Shaping a minibinder for a DUF4939 domain

The binder covers a largely helical surface of the DUF4939 domain-containing protein from Boreoeutheria, where nonpolar side chains and threonines lie beside loops bearing polar and charged groups. All structures and outcomes here come from computation, and none has been checked by experiment.

Target sequence: MEGRVQLIKALLALPLRHRRRRWRNPIPFPETFDGDTDRLPEFIVQTGAYMLVDDTLFSSDALKVTFLITRLTGPALQWVIPYIRKESPLLNDYRGFLAEMKRVFGWVEDEDF

Starting binder, 63 residues: MSELELALIRAELYLKEVENVREMFKRDPKNNPNYHDSIDRYLRRQIREAKEKVEELKEALKQ

Backbone model:
Amino acid sequence: MEGRVQLIKALLALPLRHRRRRWRNPIPFPETFDGDTDRLPEFIVQTGAYMLVDDTLFSSDALKVTFLITRLTGPALQWVIPYIRKESPLLNDYRGFLAEMKRVFGWVEDEDF
Amino acid sequence: MSELELALIRAELYLKEVENVREMFKRDPKNNPNYHDSIDRYLRRQIREAKEKVEELKEALKQ
Repeated sequence: MEGRVQLIKALLALPLRHRRRRWRNPIPFPETFDGDTDRLPEFIVQTGAYMLVDDTLFSSDALKVTFLITRLTGPALQWVIPYIRKESPLLNDYRGFLAEMKRVFGWVEDEDF
Repeated sequence: MSELELALIRAELYLKEVENVREMFKRDPKNNPNYHDSIDRYLRRQIREAKEKVEELKEALKQ
């Protein structure tokens, strides 16, 4: 079992392994988000770009949401704690989690002008 | 390859990936211990649950 699992893990990770020995992510590590509505678009772009380029870490929505959570501080961190405590389905739904952040922290409907 | 073997591979990949996210989090120079304990507790819980899932699947593969 261990030998087969090791082989299959290597096959699934091949593109990641080909690059990772000396590779560094050219996208800067994303800054934290504290709930400031003016910074939400930048946060989404920075985290999305980082995860897109770092193909060693982000194979599932759960991992993507977990990474976003590591970037939260202040009021944004306080906001997410109930979702963690209740084991919200959004913790496994990257697009849904982003949509909820947009709703809570400032996707302004006046873009409809 | 069986569904159970694929599930184990996915579970082991997830475990490795969440361990890597925790290492990135711990090495972040902007990490403030007063604000980040809740996040590290969450990461530790995720790692524990991923390890338990891996063991559950290994047990199932034994029949």

Two binder helices and their connecting loop face this surface. Every mutation is in the binder. Each variant is made from, and compared with, the best design so far, called the reference.

Were the binder to carry I to T at position 39, how would it fare against the starting design? Prediction: likely better. In the second helix, isoleucine touches target I69, T70 and L77, whereas threonine touches only T70. Binder M1 and E12 also stop packing against target I8 and K9. These losses do not explain the gain, but T39 carries forward.

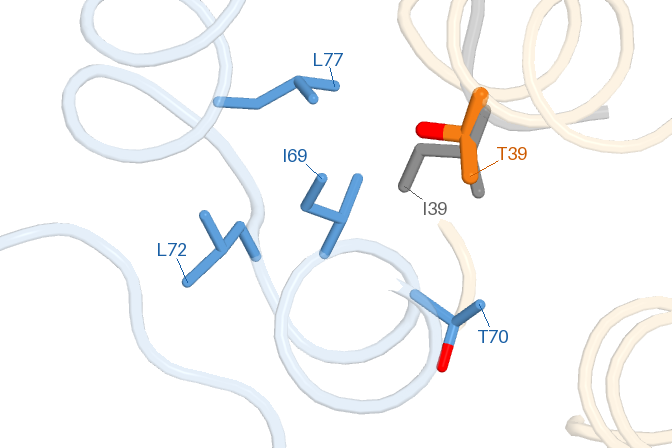
I to T at position 39 beside target I69, T70, L72 and L77, with the old side chain gray, the new one orange and target residues blue. These views use one predicted model apiece and draw its polar contacts as dashes; the text counts only contacts that most of the models share.

Would E to Q at position 17 change how the binder holds the target? Prediction: yes, it binds far more weakly. In the first helix, E17 lies against target L57 and L63 and hydrogen bonds to S59. With glutamine, the binder cannot be placed reliably. The two side chains have similar shapes, so the negative charge may matter.

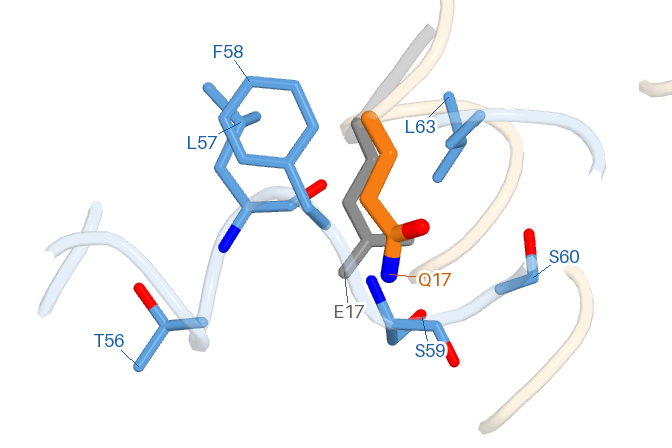
E to Q at position 17, overlaid on the reference pose near target L57, S59 and L63.

Does the variant with Q to R at position 46 bind less or more avidly than the reference? Prediction: more avidly. Glutamine at this second-helix site has no lasting target contact, while arginine hydrogen bonds to target N92 and the backbone of L91. Its longer reach probably brings these partners into range. R46 joins the reference.

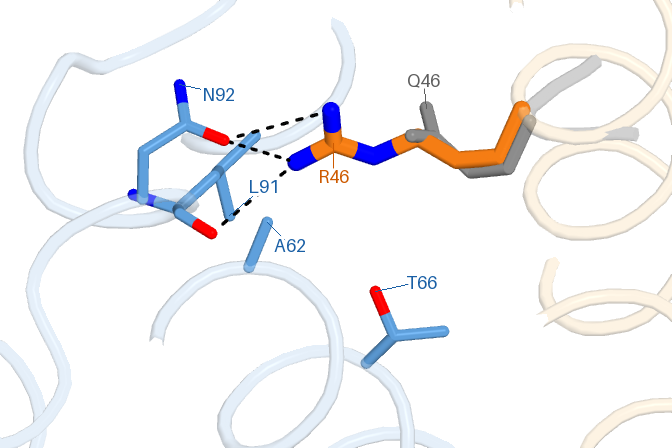
Q to R at position 46 near target A62, T66, L91 and N92.

How does the variant with K to A at position 30 and Y to N at position 35 fare? Prediction: about equally. Neither loop residue steadily engages the target in the reference. A30 just grazes target T32 and N35 rests against target L77, with no apparent net benefit. Neither is kept.

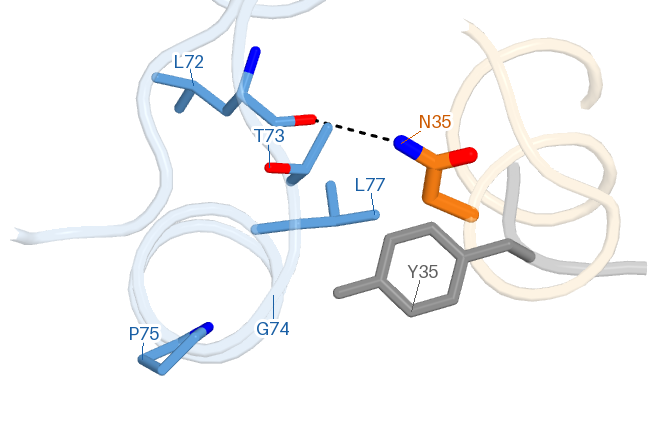
Y to N at position 35 near target T73, P75 and L77.

Were the binder to carry N to H at position 20 and Y to W at position 42, how would it fare? Prediction: likely far worse than the reference. Position 20, in the first helix, touches target L57 either way. In the second helix, Y42 meets target I69, I84 and L91, and tryptophan trades L91 for T66. Binder R46 likewise trades its bond to the L91 backbone for one to T66. The larger ring may fit poorly, though either mutation could be responsible.

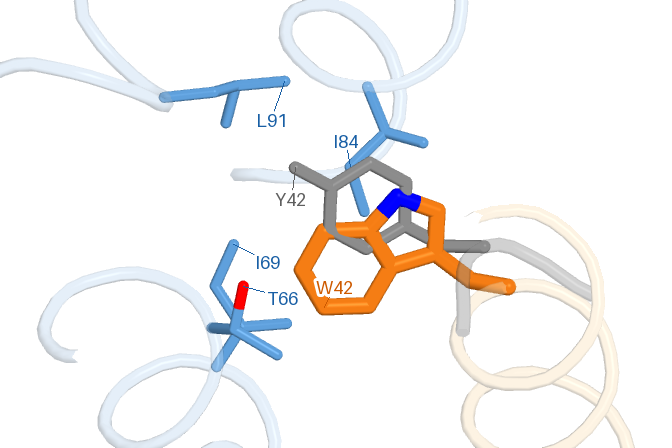
Y to W at position 42 among target T66, I69, I84 and L91.

Would K to S at position 16 leave the binder binding any differently? Prediction: no, essentially no differently. Neither side chain at this first-helix position keeps hold of the target, which plausibly explains the tolerance. The reference retains lysine.

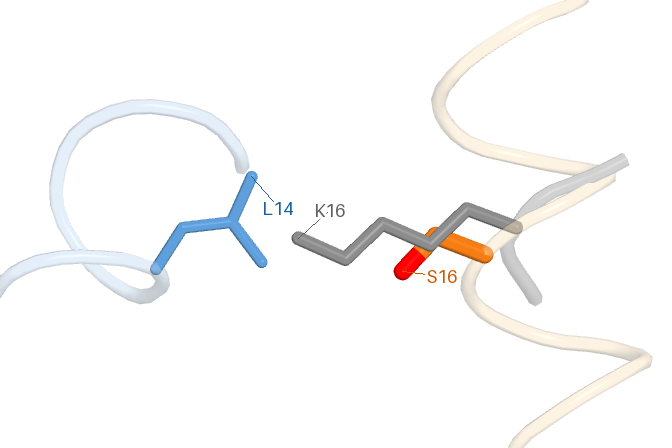
K to S at position 16 with target L14.

Does the variant with N to G at position 31 and Y to M at position 42 bind less or more avidly? Prediction: far less avidly. Loop position 31 has no steady target contact before or after. M42 keeps target I69 and I84 but exchanges L91 for T66, and the binder shifts. Among other changes, binder M24 leaves target L57, and binder R45 swaps its bond to the target I84 backbone for a salt bridge with E87. Losing the ring may unseat the helix, but a more flexible glycine loop could also contribute.

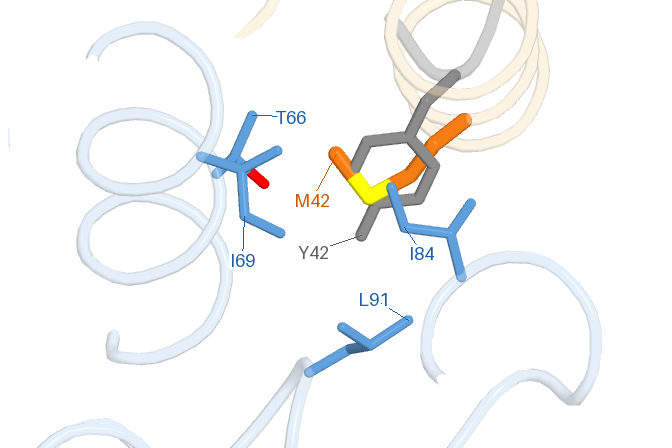
Y to M at position 42 among target T66, I69, I84 and L91.

How does the variant with T to S at position 39 and R to F at position 46 compare with the reference? Prediction: it fares far worse. T39 touches target T70, and R46 bonds to target L91 and N92, but the variant has no dependable placement. Phenylalanine cannot make arginine's hydrogen bonds and serine lacks threonine's methyl group, so either loss may matter.

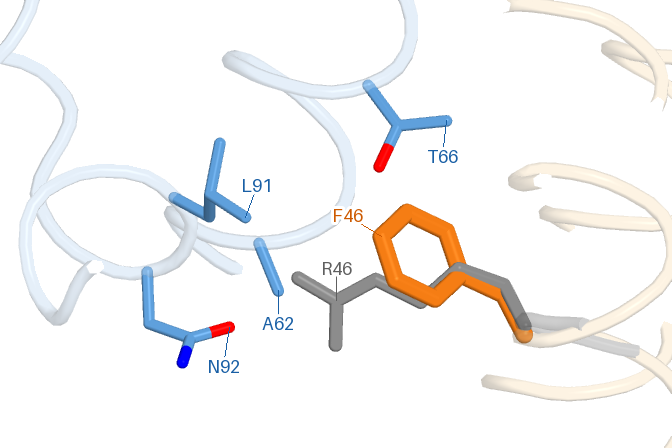
R to F at position 46, overlaid on the reference pose near target A62, T66, L91 and N92.

Were the binder to carry T to I at position 39, how would it fare? Prediction: likely on par with the reference. Isoleucine keeps target T70 and regains L77. Threonine's earlier advantage does not show now that R46 is present, so it may depend on the surrounding sequence. T39 stays.

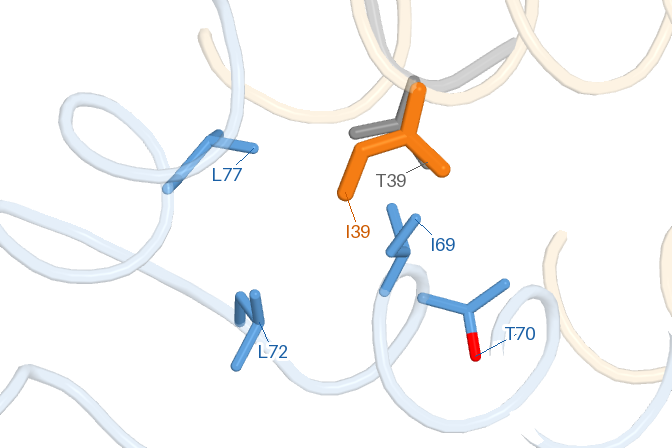
T to I at position 39 near target I69, T70, L72 and L77, with the old binder overlaid on the new pose.

Would E to V at position 17 with H to E at position 36 alter binding? Prediction: yes, it becomes far weaker. The mutations replace E17, which bonds to target S59, and second-helix H36, which leans on target L77. No trustworthy bound arrangement emerges. The glutamine variant suggests that losing E17 could suffice, while the effect of position 36 remains unresolved.

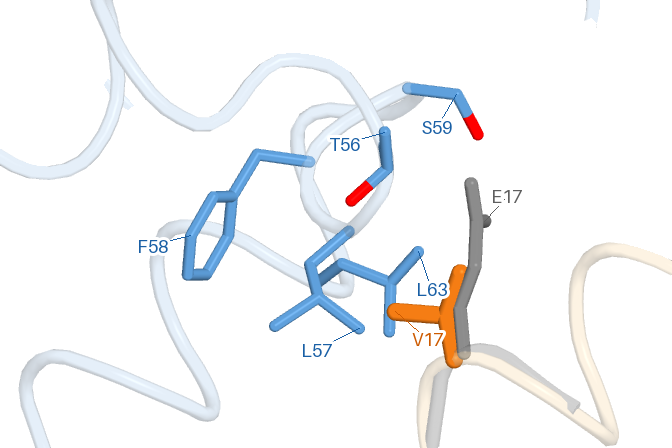
E to V at position 17, overlaid on the reference pose near target L57, S59 and L63.

Does the variant with E to I at position 17 bind less or more avidly? Prediction: far less avidly. Where the binder sits becomes uncertain. Isoleucine might suit target L57 and L63, but its side chain cannot hydrogen bond to S59, suggesting that nonpolar contact is not enough here.

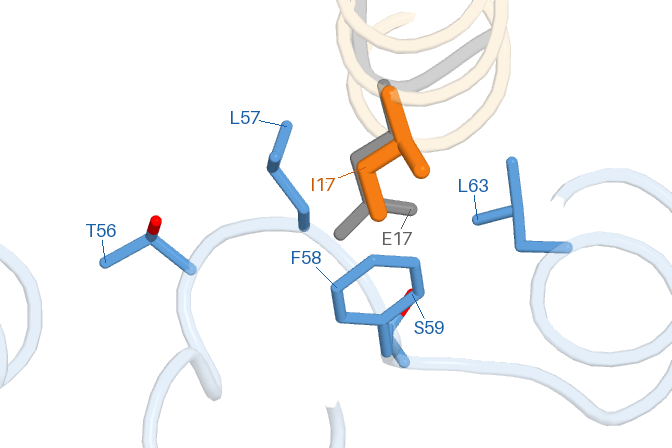
E to I at position 17, overlaid on the reference pose near target L57, S59 and L63.

How does the variant with R to Y at position 45 fare? Prediction: it fares worse. From the second helix, arginine bonds to the backbone of target I84. Tyrosine bonds to target E87 instead, and the binder shifts. Binder E49 is no longer near the like-charged E87, but that relief apparently fails to compensate.

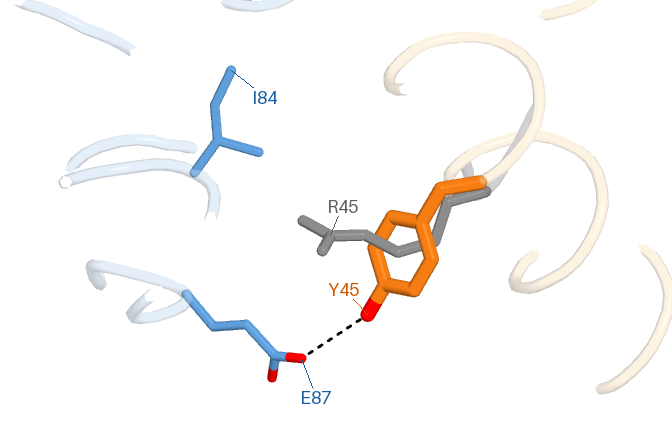
R to Y at position 45 beside target I84 and E87.

Were the binder to carry K to R at position 30, how would it fare? Prediction: likely on par with the reference. Both loop residues are positive, and neither holds a steady target contact here. Binder R46 loses its bond to the target L91 backbone, hinting that this bond is dispensable. K30 stays.

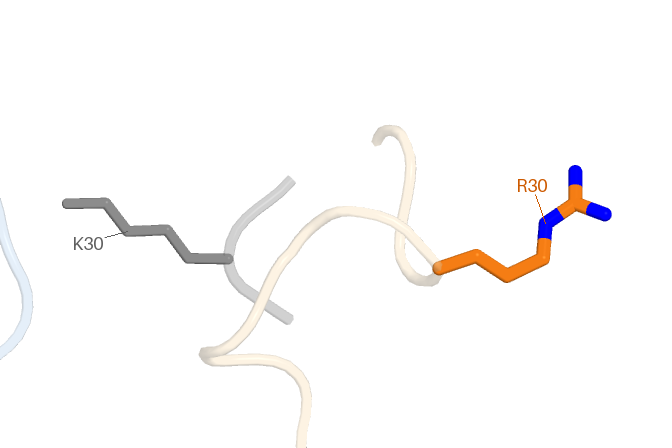
K to R at position 30, with the old binder overlaid on the new pose and no target residue close enough to draw.

Would E to H at position 17 leave the binder binding any differently? Prediction: yes, far more weakly. Glutamate's contacts with target L57, S59 and L63 give way to an uncertain placement. Histidine can hydrogen bond, but presumably lacks the charge or geometry this site favors.

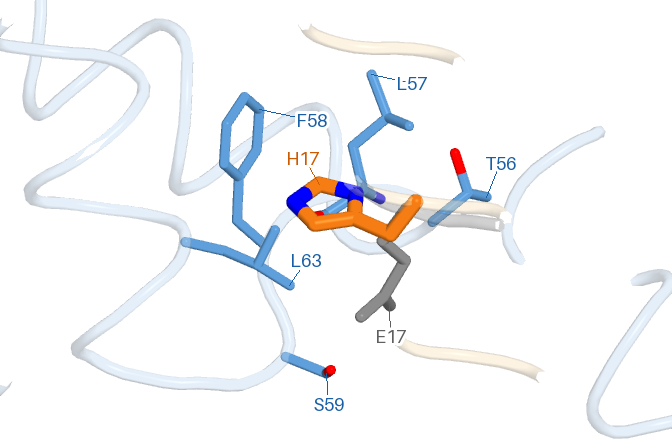
E to H at position 17, overlaid on the reference pose near target L57, S59 and L63.

Does the variant with Y to F at position 14 and K to S at position 16 bind less or more avidly? Prediction: more avidly. In the first helix, Y14 touches target L63, while F14 also reaches A62. Position 16 still has no steady contact. Binder E17 adds a bond to the target S59 backbone, and R46 loses its bond to target L91. Since S16 alone makes little difference, F14 probably supplies the gain, perhaps because a ring without a hydroxyl suits this nonpolar patch. Both mutations carry forward.

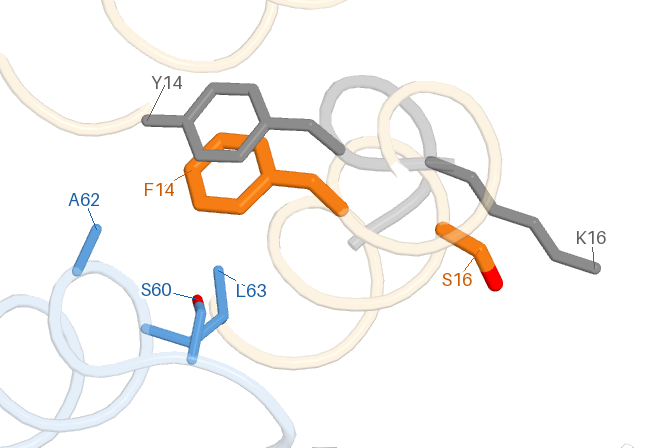
Y to F at position 14 and K to S at position 16, with target S60, A62 and L63.

How does the variant with F to I at position 14 compare with the reference? Prediction: it fares far worse. Isoleucine loses the ring's contacts with target A62 and L63, probably because it is shorter and branched. Binder S38 and Y42 pick up target I81 and T66, respectively, and R46 regains its bond to target L91, without making up the difference.

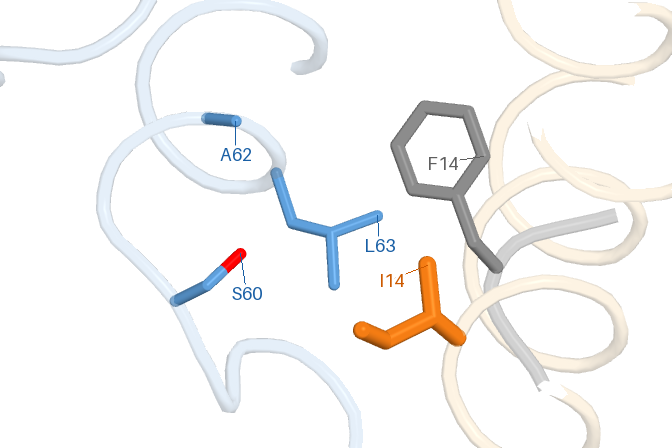
F to I at position 14 beside target S60, A62 and L63.

The best design overall combines Y to F at position 14, K to S at position 16, I to T at position 39 and Q to R at position 46. It is predicted to bind far better than the start, with a confidently modelled interface.

Final sequence: MSELELALIRAELFLSEVENVREMFKRDPKNNPNYHDSTDRYLRRRIREAKEKVEELKEALKQ

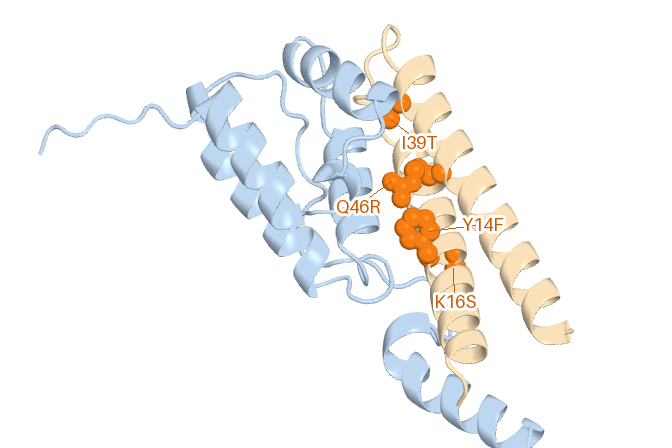
The whole final complex, with the target pale blue, the binder pale orange and side chains that differ from the start as orange spheres.

On the binder's first helix, the predictions favor glutamate at 17, bonding to target S59 beside L57 and L63, and phenylalanine at 14 against target A62 and L63. On the second, they favor tyrosine at 42 against target I69, I84 and L91, with arginines at 45 and 46 reaching the target I84 backbone and N92. Position 39 accepts threonine or isoleucine once R46 is present, and positions 16 and 30 tolerate the substitutions tried.

The modelled interface also includes binder M24 against target F29, Y50, L57 and F67, binder F25 and L43 against target T70, and a salt bridge from binder D28 to target R71, although no variant tests these. The predictions argue against replacing binder E17, even with glutamine, and against isoleucine at 14 or tyrosine at 45. Tryptophan or methionine at 42 and phenylalanine at 46 also look unfavorable, with less certainty because each appears only alongside another mutation.